# Swaps in a minibinder against a bacterial ArsR-type protein

The target was a bacterial protein containing an ArsR-type helix-turn-helix domain, a fold common among transcriptional regulators.

Target sequence: MKNLLKSLKALADGNRLRILRLLMDRPRCVCELQAALGVAQPTVSKHLSILEEAGWVDKERRGKNFIYYQLIEGIAPEDHRTTLLSLLRPWLLEDPELTALSRLAQDLNPEEIIRGAEKRRSGLCRECGAEITLNER

The site was largely hydrophobic. One side ran from target Met1 through the helical Lys2, Leu4, Leu5, Leu8, Lys9 and Leu11 to Ala12 and Leu17. The other included a loop around target Glu78 and the helical His80, Thr83, Leu84, Leu87, Leu88 and Trp91.

The starting design was a helical minibinder of 67 residues: SESEEEMEEILRELKEVADKLKDIPDLRAFILLLVKNGGGDHLKIAKKVREILDSGGSAEEVIEAVN

Modelled complex:
């Protein structure tokens, strides 16, 4: 029951639900999630930490210094997270705001985000190799 | 299983989570049924919820089916 409670608490936040919806489409770096959500990188990283600690996402190193997050895989059919996803997934897929978010994020490209940030003074995820940092407000 | 005191605290926290998830009716229905059954077999409860919803029932009907 403690693990079930922790899993459910991690779902009780609008931005974490948005992150999960975006990760249903494909694995994404923090820079993509930051761009899609329009929030500061430390905020995205905190949400990802909460989701990872609750067992909803994993991170994977891609290339030299690129870290991508993905929905947890290899969950046993009898795991409570498999059951919770079956109850959550229809809502995530049908919610109008999440559908619009998925469309906006469909064409995001980490290389283009990095290139755009280099032309502007904007903060991006250092975990995906983006080295440009801004003072946050 | 957990101690009675620990289980009572978990069930109280689940009620608070259900309030925060009110916009996700399937999860809210599952959580409320889980609390009503004192935790119980959560996989069996979730399967029951899924069966009702797949047959065209509503989250409110799921909650009533337990009563």
């Amino acid at each position: 029951m403690k693990n079930l409670l922790k899993s459910l608490k991690a779902l009780a936040d609008g931005n974490r639900l948005r992150i999960l919806r975006l990760l249903m489409d494909r694995p994404r770096c923090v820079c993509e999630l930051q761009a899609a959500l329009g929030v500061a990188q430390p905020t995205v990283s905190k949400h990802l930490s909460i989701l990872e600690e609750a067992g909803w996402v994993d991170k994977e190193r891609r290339g030299k210094n690129f870290i991508y997050y993905q929905l947890i895989e290899g969950i046993a059919p009898e795991d409570h997270r498999t059951t919770l996803l079956s109850l959550l997934r229809p809502w995530l897929l049908e919610d109008p705001e999440l559908t619009a978010l998925s469309r906006l994020a469909q064409d995001l490209n980490p290389e283009e985000i990095i290139r755009g940030a280099e032309k502007r003074r904007s903060g991006l995820c250092r975990e995906c190799g983006a080295e440009i940092t801004l003072n946050e407000r | 299983s957990e101690s009675e005191e620990e289980m009572e605290e978990i069930l109280r926290e689940l009620k608070e989570v259900a309030d925060k998830l009110k916009d996700i009716p399937d999860l809210r229905a599952f959580i409320l049924l889980l609390v009503k059954n004192g935790g119980g077999d959560h996989l069996k409860i979730a399967k029951k919820v899924r069966e009702i919803l797949d047959s065209g029932g509503s989250a409110e009907e799921v909650i009533e089916a337990v009563n």

None of these binders was made or tested, so all structures and outcomes are computed predictions. Each round applied one or two swaps to the running best, initially the starting design.

## Round 1: Asp23 to Ser

Binder Asp23, in the loop after helix 1, hydrogen-bonded through its backbone to target Trp91. The Ser variant was predicted to bind far more weakly than the running best. Ser23 held no steady target contact. Since the lost bond came from the backbone, the Asp side chain may have helped indirectly by shaping the loop.

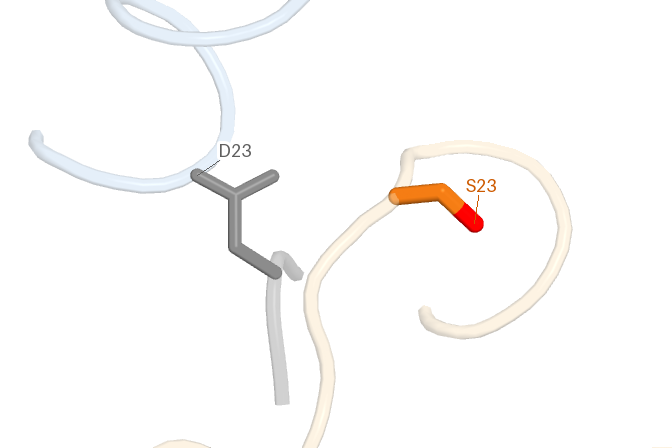
Asp23 to Ser, with the old binder overlaid on the new pose and the old side chain gray, the new one orange and target residues, where near enough to draw (none here), blue. The close-ups each come from a single predicted structure, whose polar contacts are dashed; the discussion ignores those that don't recur across predictions.

## Round 2: Leu21 to Arg

Binder Leu21, in the same loop, rested against target Leu11 and Ala12. The computed verdict on Arg was strongly detrimental. The variant could not be placed reliably on the target, probably because this nonpolar patch offered nothing to offset a charge.

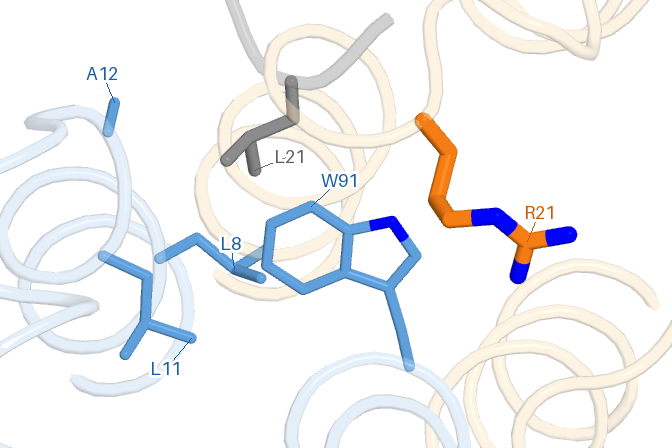
Leu21 to Arg, overlaid on the earlier pose, with target Leu8, Leu11, Ala12 and Trp91.

## Round 3: Lys20 to Leu

Binder Lys20, at the end of helix 1, lay against target Ala12. As a result of the swap to Leu, predicted affinity fell sharply. No dependable binding arrangement emerged, and the old contact did not explain so large a loss.

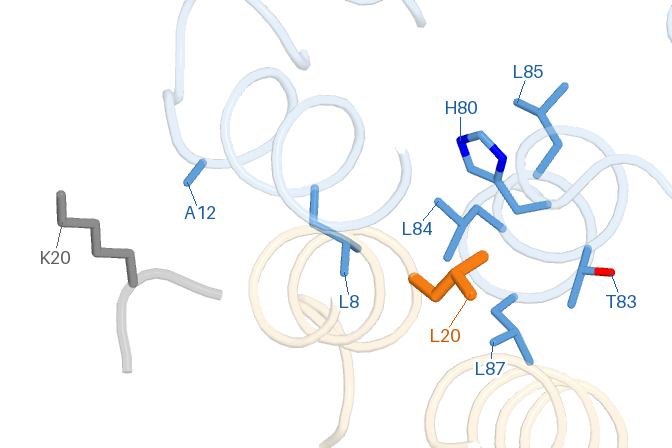
Lys20 to Leu, overlaid on the earlier pose, with target residues including Leu8, Ala12, Leu84 and Leu87.

## Round 4: Asp23 to Phe and Phe30 to Val

Binder Asp23 made the backbone bond to target Trp91, while Phe30 in helix 2 covered target Leu4, Leu84 and Leu87. With both swaps introduced, modelled binding was severely impaired. Phe23 kept the bond and leaned on target Leu17 and Trp91, but Val30 reached only Leu87, and binder Ile24 lost target Leu88. The smaller side chain at 30 plausibly left a gap, though the swaps were not separated.

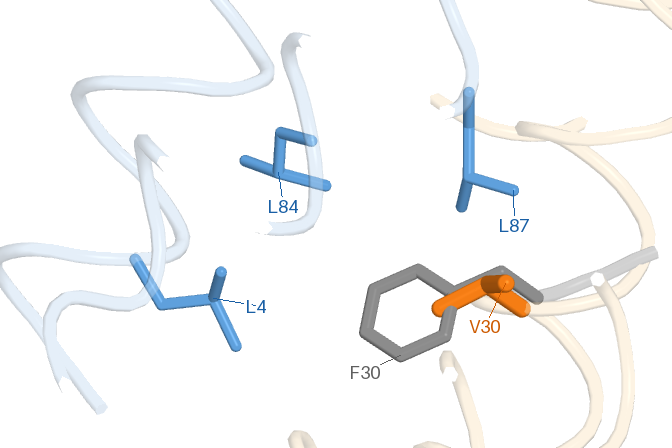
Phe30 to Val, with target Leu4, Leu84 and Leu87.

## Round 5: Glu2 to Leu and Leu21 to Phe

Binder Glu2, ahead of helix 1, touched target Met1 and hydrogen-bonded to the backbone of Met1 and Lys2. Binder Leu21 sat on target Leu11 and Ala12. By the model's reckoning, the double variant was a stronger binder, and it became the running best.

Leu2 gave up the hydrogen bonds and lay against target Lys2. Phe21 kept both partners and also came to rest on target Leu8, while binder Glu13 and Val17 stopped packing against target Lys9. The ring may have filled the nonpolar patch better, but neither swap could be credited alone.

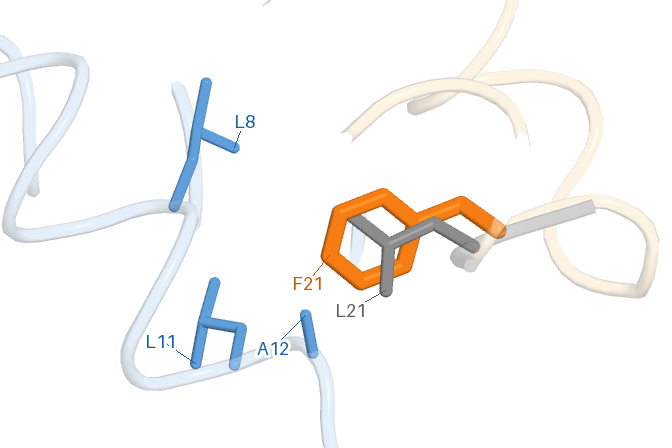
Leu21 to Phe, with target Leu8, Leu11 and Ala12.

## Round 6: Phe30 to Arg and Ile31 to Leu

In helix 2 of the running best, Phe30 contacted target Thr83, Leu84 and Leu87, and Ile31 contacted target Leu8. This variant was predicted to be a much weaker binder. Its placement on the target was uncertain. A charge among leucines was the likelier cause, although Leu31 was never tried alone.

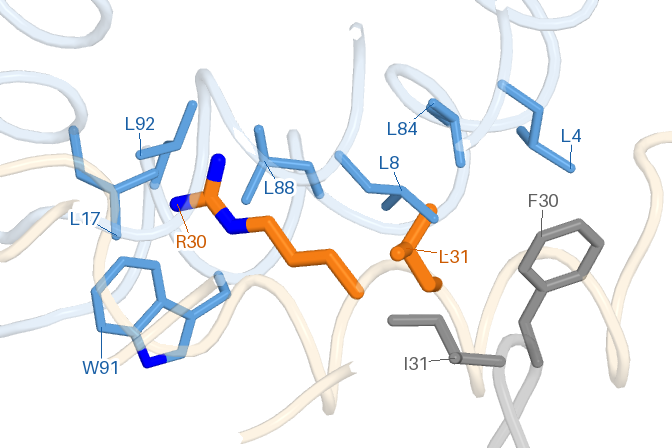
Phe30 to Arg and Ile31 to Leu, overlaid on the earlier pose, with target residues including Leu4, Leu8, Leu84 and Leu88.

## Round 7: Val49 to Leu

Binder Val49, in helix 3, only grazed target Leu87. The computed verdict on Leu was beneficial, and it joined Leu2 and Phe21 in the running best. Leu49 still only brushed Leu87. Elsewhere, binder Val17 regained target Lys9 and Ile10 lost target Leu5. These contacts did not explain the gain, which may have come from better packing within the binder.

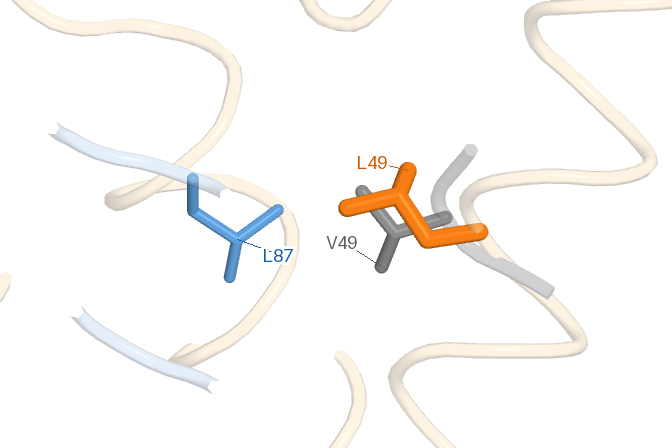
Val49 to Leu, with target Leu87.

## Round 8: Phe30 to Ile

Binder Phe30 spanned target Thr83, Leu84 and Leu87. With the swap to Ile, predicted affinity dropped steeply. Ile30 retained only Leu87. Helix 3 gained some contacts, but binder Ile24, Leu27 and Leu34 lost target Leu88, Leu87 and Met1, respectively. Like Val, Ile was hydrophobic but apparently too small to replace the ring.

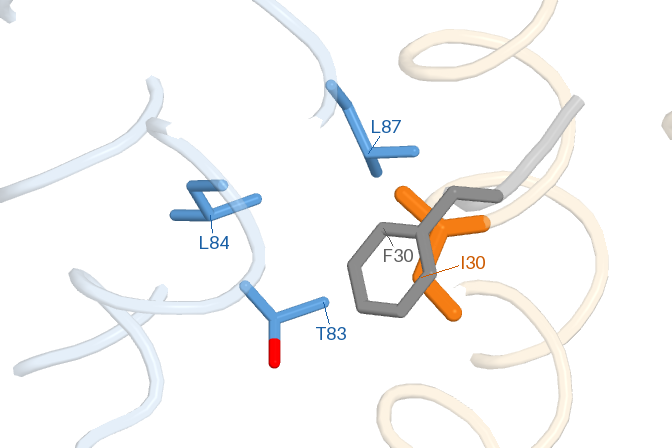
Phe30 to Ile, with target Thr83, Leu84 and Leu87.

## Round 9: Lys15 to Arg and Lys20 to Phe

In binder helix 1, Lys15 had no steady target contact and Lys20 touched target Ala12. Once both swaps were in, modelled binding showed essentially no change, and neither was kept. Arg15 likewise found no partner. Phe20 extended from Ala12 to target Asp13 and Leu17, but binder Phe21 lost target Leu8, among other shifts, so gains and losses may have cancelled.

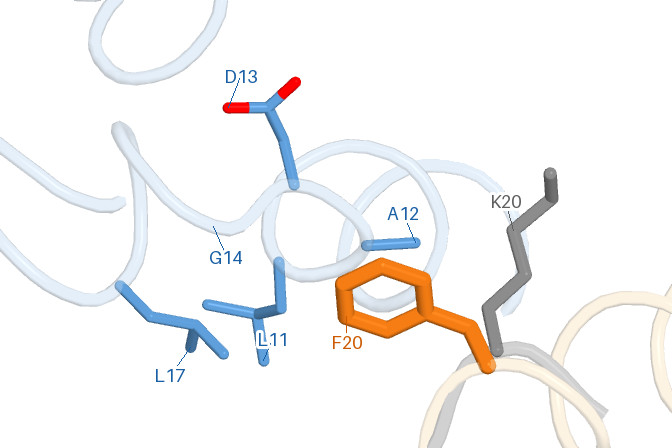
Lys20 to Phe, with target Leu11, Ala12, Asp13, Gly14 and Leu17.

## Round 10: Leu34 to Phe

Binder Leu34, in helix 2, leaned on target Met1. The model rated the Phe variant about as good a binder as the running best, so Leu stayed. Phe34 added target Leu4, and binder Ile10 regained target Leu5. This spot seemed to have room for a ring without needing one.

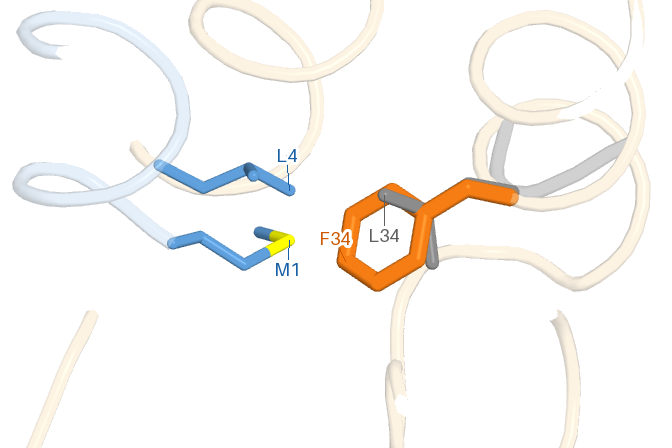
Leu34 to Phe, with target Met1 and Leu4.

## Round 11: Glu13 to Lys and Leu27 to Arg

Binder Glu13, in helix 1, touched target Leu5 and formed a salt bridge with target Lys9. Leu27, in helix 2, lay against target Leu8 and Leu87. The variant was expected to bind far more weakly than the running best. It yielded no trustworthy complex. Either swap could have been responsible, since Lys13 would face a like charge and Arg27 would put a charge between leucines.

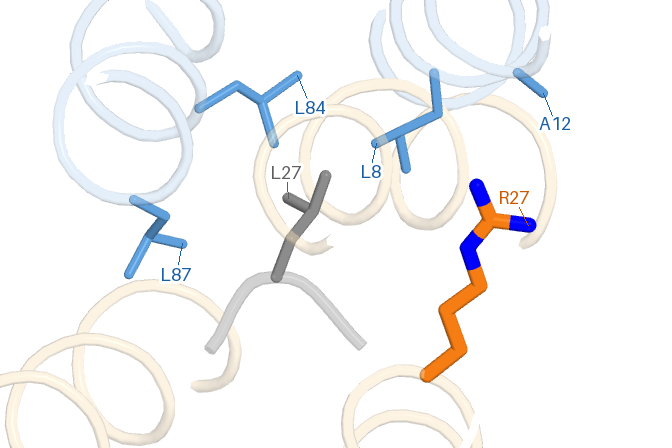
Leu27 to Arg, overlaid on the earlier pose, with target Leu8, Ala12, Leu84 and Leu87.

## Round 12: Lys20 to Phe

Binder Lys20, beside target Ala12, was now swapped alone. The predicted effect was inconsequential, and Lys stayed. Phe20 again reached target Ala12, Asp13 and Leu17, while binder Ile10 regained target Leu5 and Phe21 lost target Leu8. The adjacent rings may have traded contacts. Because Phe was tolerated, the result with Leu in round 3 could not simply be blamed on losing the charge.

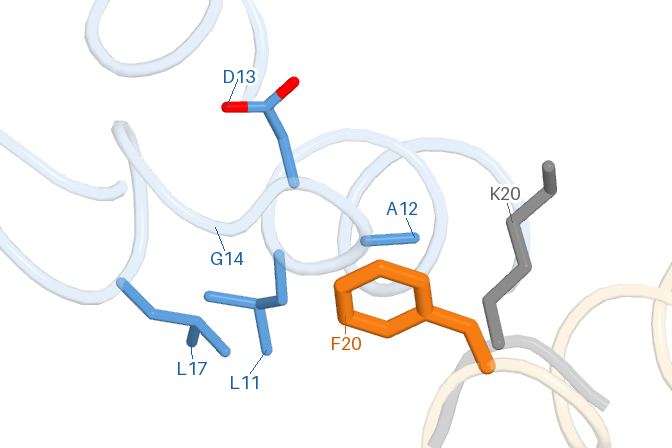
Lys20 to Phe as a single swap, with target Leu11, Ala12, Asp13, Gly14 and Leu17.

## Round 13: Leu14 to Asp

Binder Leu14, midway along helix 1, sat against target Leu5. As a result of the swap to Asp, computed affinity decreased greatly. The variant had no credible position on the target. A short, charged side chain probably could not cover the leucine and would be costly to bury.

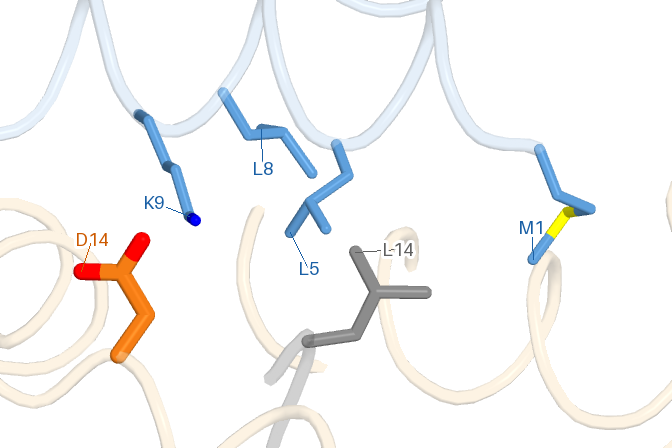
Leu14 to Asp, overlaid on the earlier pose, with target Met1, Leu5, Leu8 and Lys9.

## Round 14: Ala65 to Leu

Binder Ala65, in helix 4, made no lasting contact with the target. With Leu introduced, predicted binding was about the same, and the swap was dropped. Leu65 also stayed off the interface, which probably explained the indifference.

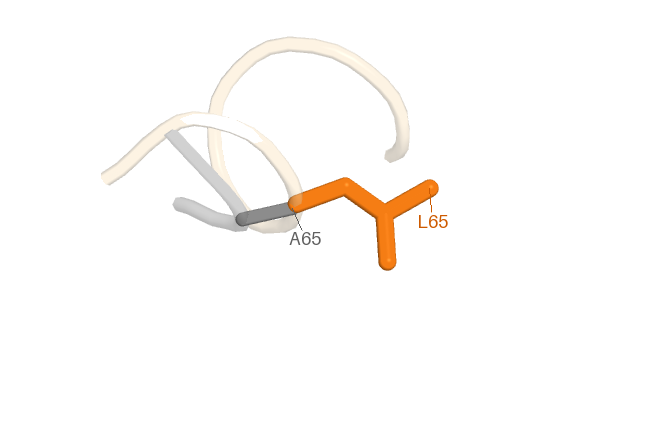
Ala65 to Leu, with no target residue near enough to draw.

## Round 15: Leu14 to Val

This round returned to binder Leu14 and its contact with target Leu5. By the model's reckoning, the Val variant was a weaker binder than the running best. Val14 still touched Leu5, but binder Leu27 lost target Leu8. The penalty was milder than with Asp, suggesting that nonpolar character mattered most, with Leu's length or better helix propensity also helping.

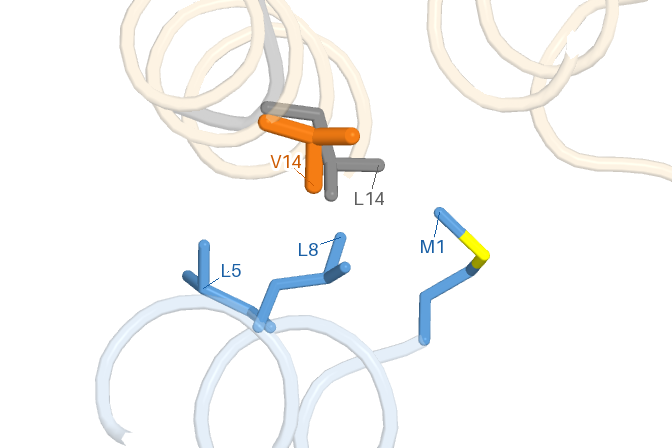
Leu14 to Val, with target Met1, Leu5 and Leu8.

## Round 16: Asp26 to Glu

Binder Asp26, early in helix 2, only skimmed target Leu87. The Glu variant was about level with the running best in predicted binding and was not kept. Glu26 made the same marginal contact, as might be expected of a conservative swap at the rim.

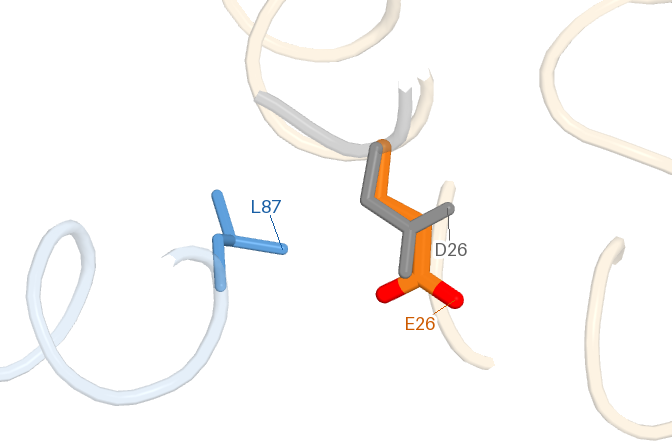
Asp26 to Glu, with target Leu87.

## Round 17: Lys20 to Phe and Arg50 to Glu

Binder Lys20 touched target Ala12, while Arg50 in helix 3 had no steady partner in the running best. The computed verdict on the pair was heavily detrimental. Phe20 made its earlier contacts and Glu50 made no steady ones, but the binder shifted. Its Leu2 and Ile10 lost target Lys2, and Met7 lost target Met1, while new contacts formed elsewhere.

Phe20 alone had been neutral, which implicated Glu50, at least in this combination. The charge reversal may have disturbed the binder's own salt bridges or its longer-range attraction to the target.

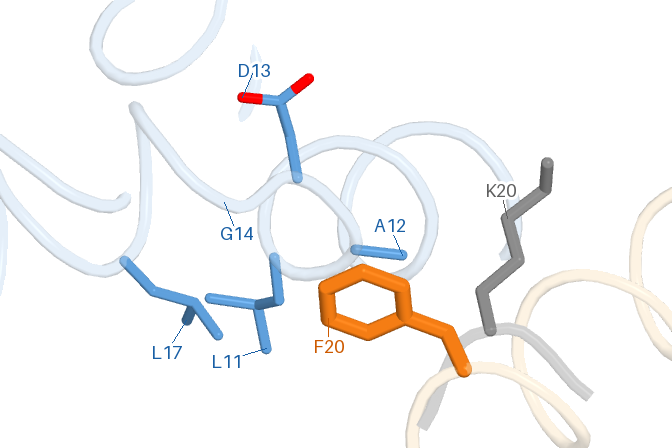
Lys20 to Phe in the double variant, with target Leu11, Ala12, Asp13, Gly14 and Leu17.

## Round 18: Lys47 to Arg

Binder Lys47, in helix 3, had no persistent target contact. After the swap to Arg, predicted affinity held, and Lys was retained. Arg47 kept the charge and also found no partner, so there was probably little to change.

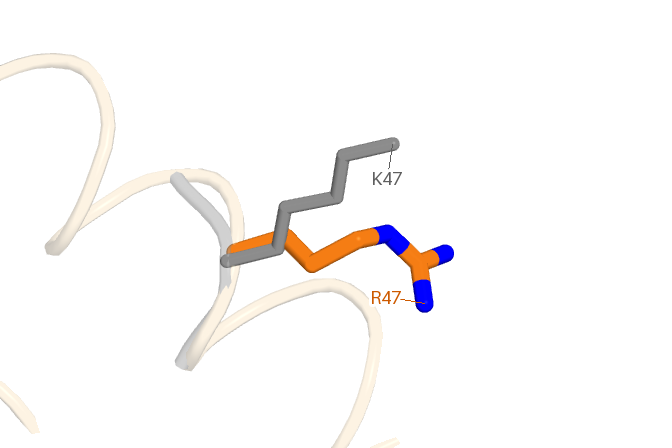
Lys47 to Arg, with no target residue near enough to draw.

## The final design

The overall best came from round 7 and carried Glu2 to Leu, Leu21 to Phe and Val49 to Leu. It was predicted to bind better than the start, with a confidently modelled interface.

Final sequence: SLSEEEMEEILRELKEVADKFKDIPDLRAFILLLVKNGGGDHLKIAKKLREILDSGGSAEEVIEAVN

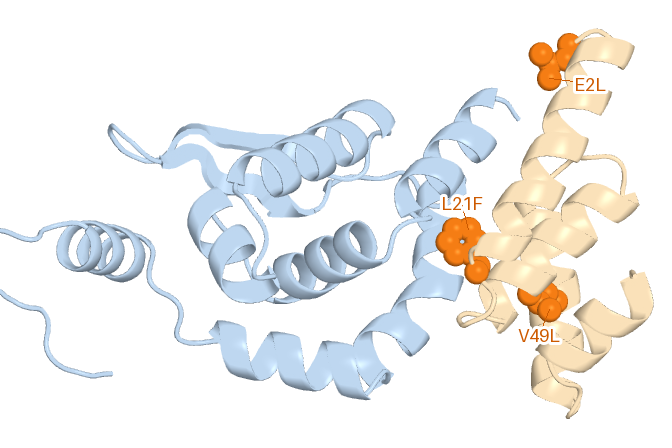
The final complex, with the target pale blue, the binder pale orange and the side chains that differ from the start as orange spheres.

## What this target wants from a binder

The predictions favored a well-filled hydrophobic face. They supported the binder's Phe30 over target Thr83, Leu84 and Leu87, its Leu14 against target Leu5, and a large nonpolar residue at 21 over target Leu8, Leu11 and Ala12. Phe21 improved the prediction in company with Leu2, and Leu49 did so from the margin. Binder Met7, Ile10, Val17, Ile24, Leu27, Ile31 and Leu34 completed the nonpolar surface.

Around that face, the favored design kept salt bridges from binder Glu6 and Glu13 to target Lys2 and Lys9, Asp23's backbone bond to target Trp91, and His42's bonds to the backbone of target Glu78 and His80.

The predictions disfavored charges on the hydrophobic face, smaller side chains at binder positions 14 and 30, Ser at 23, Leu at 20 and probably Glu at 50. Extra contacts from Phe at 20 or 34 brought no predicted gain, nor did the swaps tried at 15, 26, 47 and 65.